# Antibody Fv mutations against CutA

The surface that this antibody Fv covered on CutA, a bacterial divalent-cation tolerance protein, was made of loops, helix ends and adjoining strands. It mixed acidic side chains with an arginine, aromatic rings and small nonpolar residues.

Target sequence: MNPPAPSQVLIALSTAPDEAAATAIARAMVEARVAACVNIVPQLRSIYRWRGRVEEAGEWLLLIKTAADRRTDLQRVLDELHPYEVPELVFIDVVDGLPAYLRWVLDETREGTPGTAA

Starting heavy and light variable domains: VH: EVQLVQSGAEVKKPGESLKISCKGSGYAFLSFFTGWVRQMPGKGLEWMGDILPYNSKITYSEKFKVQVTISADKSISTAYLQWSSLKASDTAMYYCARNKYIARDGEHYYMDYWGQGTLVTVSS VL: DIVMTQTPLSLSVTPGQPASISCRSSQSLLHSDGNTYLHWYLQKPGQSPQLLIYKVSNRFSGVPDRFSGSGSGTDFTLKISRVEAEDVGVYYCSQTLQTPPTFGQGTKVEIK

Backbone model:
Amino acid sequence: MNPPAPSQVLIALSTAPDEAAATAIARAMVEARVAACVNIVPQLRSIYRWRGRVEEAGEWLLLIKTAADRRTDLQRVLDELHPYEVPELVFIDVVDGLPAYLRWVLDETREGTPGTAA
Amino acid sequence: EVQLVQSGAEVKKPGESLKISCKGSGYAFLSFFTGWVRQMPGKGLEWMGDILPYNSKITYSEKFKVQVTISADKSISTAYLQWSSLKASDTAMYYCARNKYIARDGEHYYMDYWGQGTLVTVSS
Amino acid sequence: DIVMTQTPLSLSVTPGQPASISCRSSQSLLHSDGNTYLHWYLQKPGQSPQLLIYKVSNRFSGVPDRFSGSGSGTDFTLKISRVEAEDVGVYYCSQTLQTPPTFGQGTKVEIK
């Protein structure tokens, strides 16, 4: 049996302005099966250029484990629930991983109950 | 599903107090500004103010800042608009709306989801 | 405060015909970030307002493609390419460049 191809799994990165937004987005993504897992990392310092000035803000990082075929629906959930019109969202290819973990990510991001029910 | 559900219509007399509500569900209520908009009978839309419950930041229109109080109860995802002494001229439809903002400072937005409105009638 | 002026204030349209609504602001709505903070709302009879177009030309989710927005600076237009019965209501332009956000007076669209 061949392990799942790593390229079927993506890491998505997004940020939220506060814990309530991060939590609501993460929960919605997992409940909608557009992510298998979302890690929420508090207390980021974001330093960026905005309107000609270098600014700083505290944020929450969402580290999202998802399947490549869920990208569009993941973006739709994020767009509806994120306070920002244009939130940070980037996708990173997975080059390798534990086969059982990669399979779990794929299985948990199916619209129905994936795999065997027995 | 994102929803804002407002309290029911009110019939009041001048001088009475009133507090109307707007409950947000299906999203992180605390993380969005909730705005209040007045529509007088047969008239257009007027922004009254907004609140970000996360840090209790409130901004009032200069026209309304001494006439109403905006508040929120974080524990039940509800924003409020309150009068201490109603006037006949307060007869209007009142809407709440969720602000979707672009800048990290929350200054520029559009109102993407609206409540159904609360009709307030003030007459003797 | 930025004054928003709509013309016409009332429109009667034969079903299937186009409609066009103009909105003028008392000052430019272009921000240094490159965005223009002009939005359009529709209030159907007996309903709350609903977002149609944000930032001049972006259709909100679920808004039919017969609605389009255009313009820049101080002059903006909402077009309905083919008016349907469900498009009846009052259309408002709005700016959120500056506090207080302000609305135009509204344009009532009716079917003739």
């Amino acid at each position: 049996m061949n392990p799942p191809a790593p390229s079927q799994v993506l890491i998505a990165l997004s940020t939220a302005p506060d814990e309530a937004a991060a939590t609501a987005i993460a929960r919605a993504m997992v409940e909608a099966r557009v992510a298998a897992c979302v890690n929420i990392v508090p207390q980021l310092r974001s330093i960026y250029r905005w309107r000609g000035r270098v600014e700083e803000a505290g944020e929450w990082l969402l580290l999202i484990k998802t399947a490549a075929d869920r990208r569009t629906d993941l973006q739709r959930v994020l767009d509806e629930l994120h306070p920002y019109e244009v939130p940070e969202l980037v996708f990173i290819d997975v080059v390798d991983g534990l086969p059982a973990y990669l399979r779990w990510v794929l299985d948990e991001t199916r619209e129905g109950t994936p795999g065997t029910a027995a | 599903e994102v929803q804002l559900v407002q309290s029911g219509a009110e019939v009041k007399k001048p001088g009475e107090s009133l507090k109307i509500s707007c409950k947000g569900s299906g999203y992180a209520f605390l993380s969005f500004f909730t705005g209040w908009v007045r529509q007088m009978p047969g008239k257009g839309l007027e922004w009254m103010g907004d609140i970000l419950p996360y840090n209790s930041k409130i901004t009032y229109s200069e026209k309304f800042k001494v006439q109403v109080t905006i508040s929120a109860d974080k524990s039940i995802s509800t924003a409020y608009l309150q009068w201490s002494s109603l006037k006949a001229s307060d007869t209007a439809m009142y809407y709440c709306a969720r602000n979707k903002y672009i800048a990290r400072d929350g200054e520029h937005y559009y109102m993407d989801y609206w409540g159904q409105g609360t009709l307030v009638t003030v007459s003797s | 405060d930025i004054v928003m002026t709509q013309t016409p204030l009332s429109l009667s349209v034969t079903p299937g015909q186009p409609a066009s609504i103009s909105c003028r602001s008392s000052q430019s709505l272009l921000h240094s970030d490159g965005n223009t903070y002009l939005h359009w709302y529709l209030q159907k009879p007996g309903q709350s307002p609903q977002l149609l177009i944000y930032k001049v030309s972006n259709r909100f989710s679920g808004v039919p493609d017969r609605f389009s927005g255009s313009g820049s600076g101080t002059d903006f237009t909402l077009k309905i390419s083919r008016v349907e019965a469900e498009d009846v209501g009052v259309y408002y332009c709005s700016q959120t460049l500056q506090t207080p956000p302000t609305f135009g007076q509204g344009t009532k669209v009716e079917i003739k």

Every statement about binding rests on a prediction of the interface, so structures and outcomes alike were computed, not measured. Numbering is sequential along each chain and follows no antibody scheme.

## Light aspartate 33 to tryptophan

Light Asp33, in CDR-L1, lay against target Arg51 and formed a salt bridge with it. With tryptophan there, predicted binding weakened sharply, and the starting design remained the running best.

The variant could not be placed reliably, so its contacts were unknown. Losing the charge pair and adding a bulky ring may both have hurt.

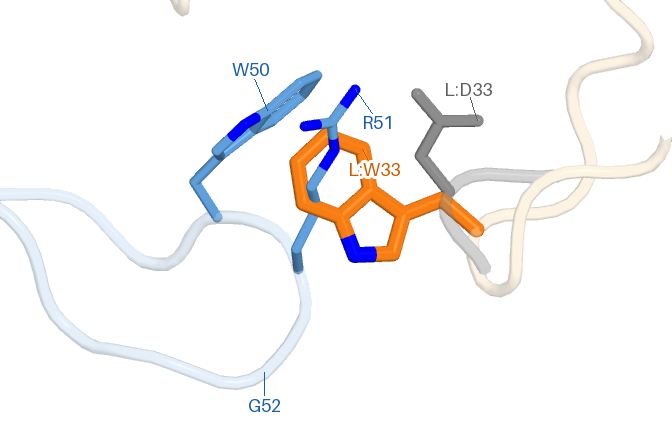
Light aspartate 33 (gray) to tryptophan (orange), laid onto the earlier design's pose, with target Trp50, Arg51 and Gly52 in blue. Here and below, any dashes link polar atoms that lie close in one sampled model; the description keeps to bonds found in a majority of the models.

## Heavy serine 31 to asparagine

Heavy Ser31, in CDR-H1, hydrogen-bonded to target Asp18 and to the backbone of target Ala21, which it also rested against. The model suggested that asparagine left affinity far lower than before, and the mutation was dropped.

No dependable pose emerged. The longer amide probably could not fit where the small hydroxyl had made its bonds.

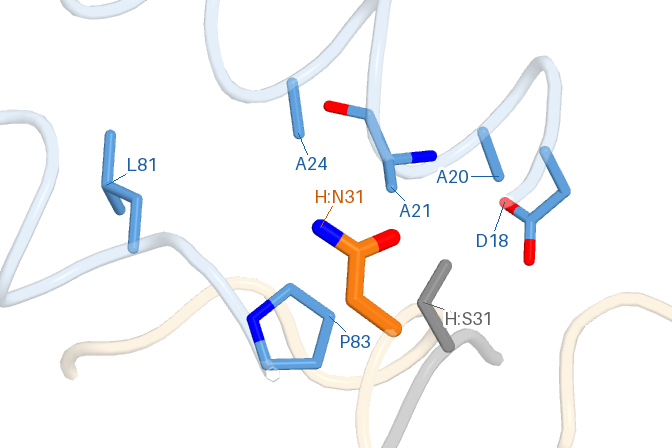
Heavy serine 31 to asparagine, with target Asp18, Ala20, Ala21 and nearby residues.

## Heavy leucine 30 to aspartate

This step put aspartate in place of heavy Leu30, a CDR-H1 residue touching target Ala20. Predicted affinity decreased greatly relative to the running best, so leucine stayed.

The complex was too uncertain to show contacts. A carboxylate is costly to strip of water and was probably a poor partner for alanine's methyl group.

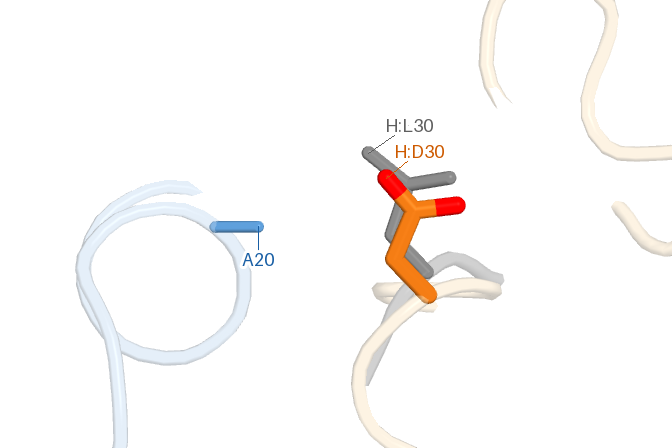
Heavy leucine 30 to aspartate, with target Ala20.

## Heavy phenylalanine 32 to tyrosine

Heavy Phe32, also in CDR-H1, nestled against target Leu81, His82 and Pro83. The computed binding verdict on tyrosine was much worse, and phenylalanine was retained.

There was no trustworthy structure to inspect. Tyrosine adds only a hydroxyl, which suggests that the site lacked either room or a hydrogen-bond partner for it.

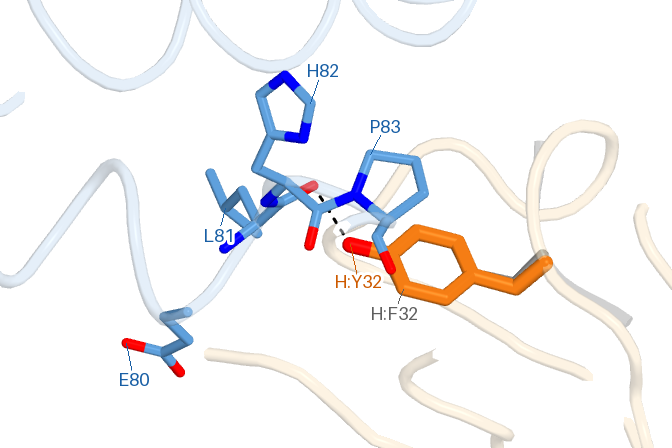
Heavy phenylalanine 32 to tyrosine, with target Glu80, Leu81, His82 and Pro83.

## Heavy alanine 103 to aspartate

Heavy Ala103, in CDR-H3, only grazed target Trp50 and Arg51. Under the mutation to aspartate, predicted affinity went up, and the variant became the running best.

Heavy Asp103 leaned on target Trp50 and formed a salt bridge with target Arg51, while heavy Asp105 lost its own bridge to that arginine. The exchange may have paid off because position 103 offered packing as well as charge pairing.

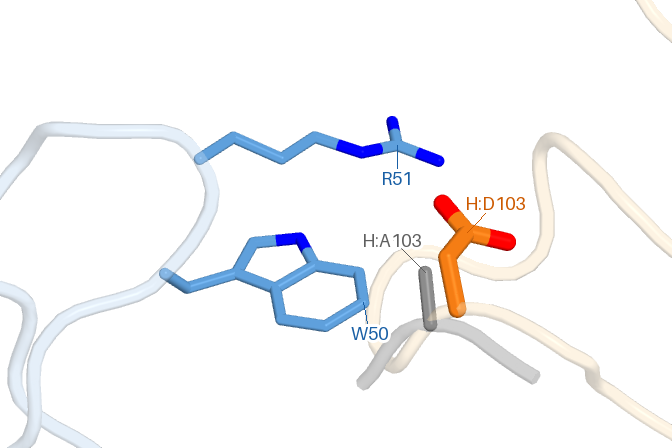
Heavy alanine 103 to aspartate, with target Trp50 and Arg51.

## Heavy alanine 28 to tryptophan

In the running best, heavy Ala28 of CDR-H1 sat against target Ala20 and Ala21. With tryptophan, modelled binding weakened severely, and the mutation was discarded.

The prediction did not settle on a credible pose. The loop ran close to the target helix here, probably too close to admit an indole ring.

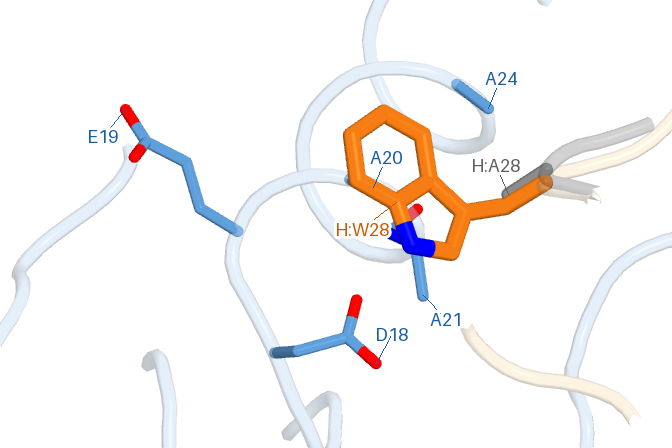
Heavy alanine 28 to tryptophan, laid onto the earlier design's pose, with target Asp18, Glu19, Ala20, Ala21 and Ala24.

## Heavy tyrosine 110 to asparagine

Heavy Tyr110, in CDR-H3, rested on target Glu85. The model suggested that asparagine left affinity about where it was, and the running best kept tyrosine.

Heavy Asn110 scarcely reached target Glu85, and heavy Ser31 lost its bond to the target Ala21 backbone. However, heavy Phe32, Ile102 and Tyr109 gained contact with target Leu81, Trp50 and Glu85, respectively. Either the ring contributed little or these shifts made up for it.

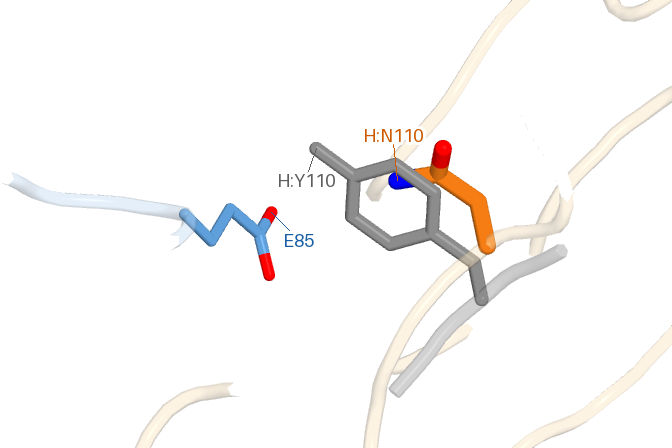
Heavy tyrosine 110 to asparagine, with target Glu85.

## Heavy aspartate 103 to glutamate

Heavy Asp103, which touched target Trp50 and paired with target Arg51, was lengthened to glutamate. Expected affinity decreased relative to the running best, so aspartate stayed.

Heavy Glu103 still met target Trp50 but made no salt bridge, while heavy Phe32 gained contact with target Leu81. The extra methylene probably carried the charge out of position.

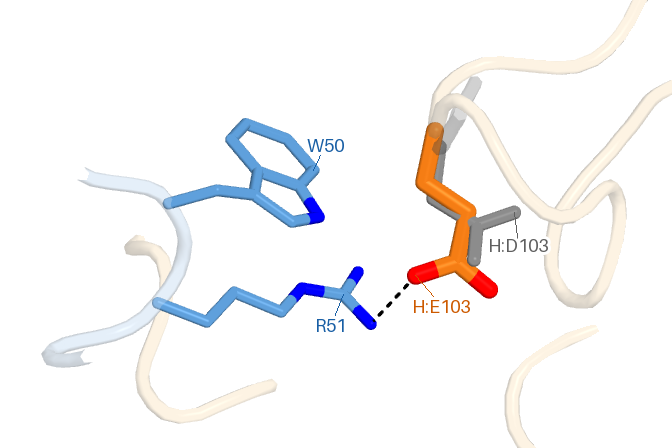
Heavy aspartate 103 to glutamate, with target Trp50 and Arg51.

## Heavy arginine 98 to glutamate

Heavy Arg98, at the base of CDR-H3, hydrogen-bonded to the backbone of target Glu80. The verdict on glutamate was that predicted binding worsened, and arginine was kept.

Heavy Glu98 had no lasting contact with the target, and light Lys55 lost its packing against target Glu85. Glutamate cannot replace arginine as a hydrogen-bond donor, and this acidic stretch may also have repelled it.

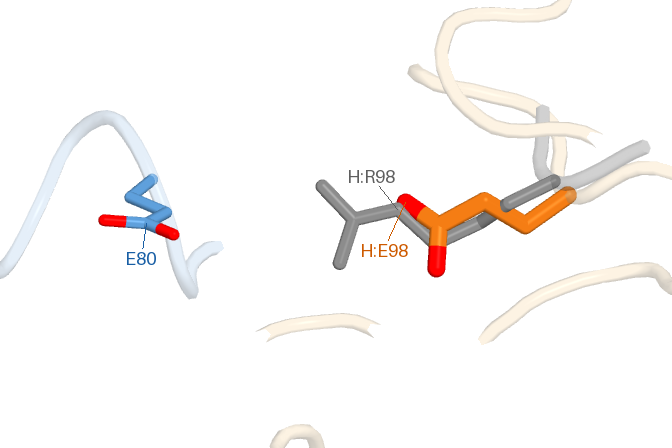
Heavy arginine 98 to glutamate, with target Glu80.

## Heavy serine 31 to alanine

Heavy Ser31 still hydrogen-bonded to target Asp18 and the target Ala21 backbone. Under the mutation to alanine, computed affinity went down steeply, and serine remained.

The variant's placement was too doubtful to interpret. Alanine removes the hydroxyl without adding bulk, so together with the asparagine result it pointed to a need for a side chain both small and able to hydrogen-bond.

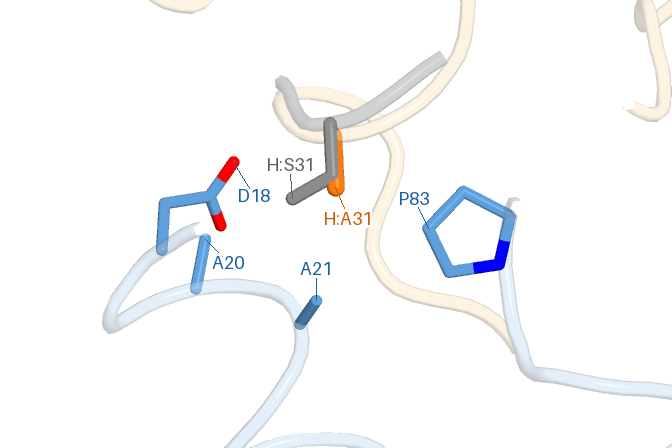
Heavy serine 31 to alanine, with target Asp18, Ala20, Ala21 and Pro83.

## Heavy tyrosine 101 to glutamine

Heavy Tyr101, in CDR-H3, made backbone-to-backbone hydrogen bonds with target Pro83 and Glu85 and lay against target Pro83 and Tyr84. With glutamine, predicted binding improved, and the mutation was carried forward.

Heavy Gln101 kept the backbone bonds and the target Tyr84 contact but no longer pressed on target Pro83. Heavy Phe32 gained contact with target Leu81, and heavy Ile102 with target Glu85, although heavy Asp103 lost its salt bridge. A slimmer side chain may have let its neighbours settle closer.

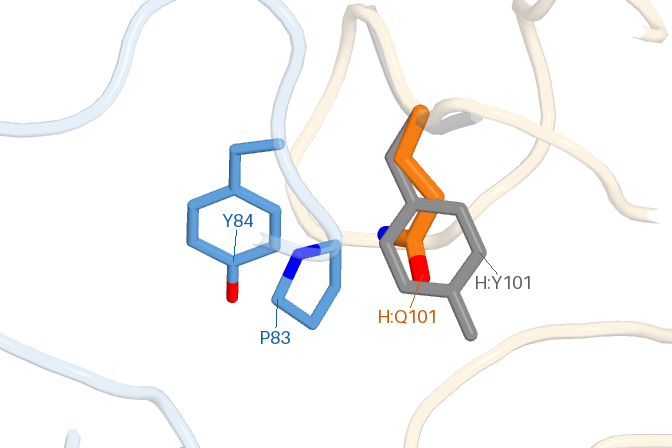
Heavy tyrosine 101 to glutamine, with target Pro83 and Tyr84.

## Heavy glutamine 101 to phenylalanine

Heavy Gln101, with its backbone bonds and its contact with target Tyr84, was next changed to phenylalanine. The model suggested that this left affinity lower than before, so glutamine stayed.

Heavy Phe101 kept those interactions and again pressed on target Pro83, while the contacts just gained by heavy Phe32 and Ile102 disappeared. This echoed tyrosine, supporting the idea that a ring here hindered neighbouring packing.

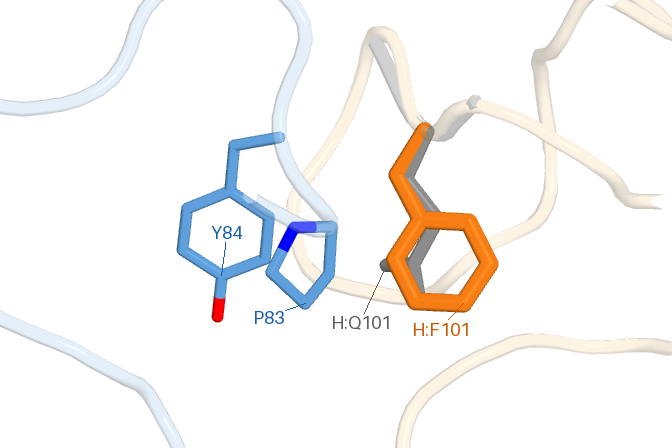
Heavy glutamine 101 to phenylalanine, with target Pro83 and Tyr84.

## Heavy aspartate 103 to tryptophan

Heavy Asp103, by now resting only on target Trp50, was replaced with tryptophan. Predicted affinity fell far below that of the running best, and aspartate was retained.

Heavy Trp103 spread across target Trp50, Tyr84 and Val86, and heavy Asp105 regained its salt bridge with target Arg51. These added contacts did not explain the drop.

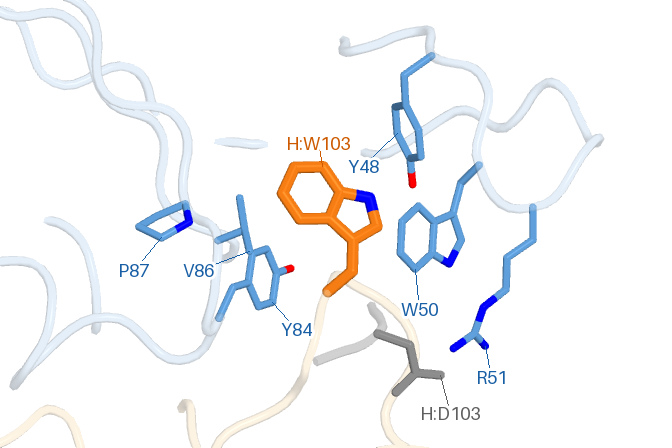
Heavy aspartate 103 to tryptophan, with target Trp50, Arg51, Tyr84, Val86 and nearby residues.

## Heavy tyrosine 54 to lysine

Heavy Tyr54, in CDR-H2, lay against target Asp18. The computed binding verdict on lysine was an improvement, and the variant became the running best.

Heavy Lys54 formed a salt bridge with target Asp18. That pairing apparently outweighed the loss of heavy Ser31's bond to the target Ala21 backbone and of heavy Arg104's contact with target Tyr48.

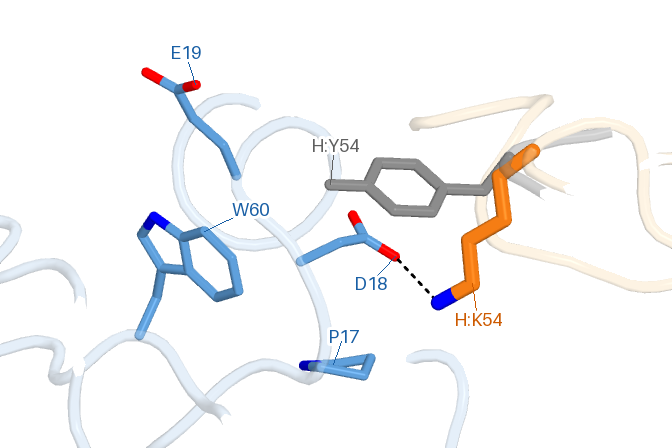
Heavy tyrosine 54 to lysine, with target Pro17, Asp18, Glu19 and Trp60.

## Heavy Lys54, Gln101 and Asp103 together

The best design overall carried three heavy-chain mutations: alanine 103 to aspartate, tyrosine 101 to glutamine and tyrosine 54 to lysine. Its predicted binding was far better than the start's, and its confidently modelled interface again included the bridge from heavy Asp103 to target Arg51.

Final sequences: VH: EVQLVQSGAEVKKPGESLKISCKGSGYAFLSFFTGWVRQMPGKGLEWMGDILPKNSKITYSEKFKVQVTISADKSISTAYLQWSSLKASDTAMYYCARNKQIDRDGEHYYMDYWGQGTLVTVSS VL: DIVMTQTPLSLSVTPGQPASISCRSSQSLLHSDGNTYLHWYLQKPGQSPQLLIYKVSNRFSGVPDRFSGSGSGTDFTLKISRVEAEDVGVYYCSQTLQTPPTFGQGTKVEIK

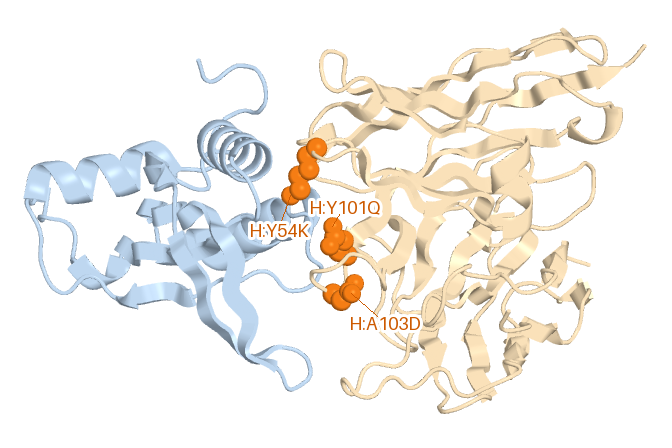
The whole final complex, with the target pale blue, the binder pale orange and the side chains that differ from the start as orange spheres.

Around target Asp18 to Ala21, the predictions favored a small residue at heavy 28, nonpolar leucine at heavy 30, serine's hydroxyl at heavy 31 and a positive charge at heavy 54. Beside target Trp50 and Arg51, they favored aspartate at both heavy 103 and light 33.

Along target Asp79 to Glu85, they favored phenylalanine at heavy 32, arginine at heavy 98 and glutamine over an aromatic ring at heavy 101, while heavy 110 tolerated asparagine. Heavy Lys100 bonded to this stretch's backbone, light Lys55 paired with target Glu85, and heavy Arg104 paired with target Glu59, but none of these was varied.

The changes predicted to be worth avoiding were tryptophan at heavy 28, heavy 103 or light 33, acidic residues at heavy 30 or 98, a longer acid at heavy 103, and even modest alterations to heavy Ser31 or Phe32.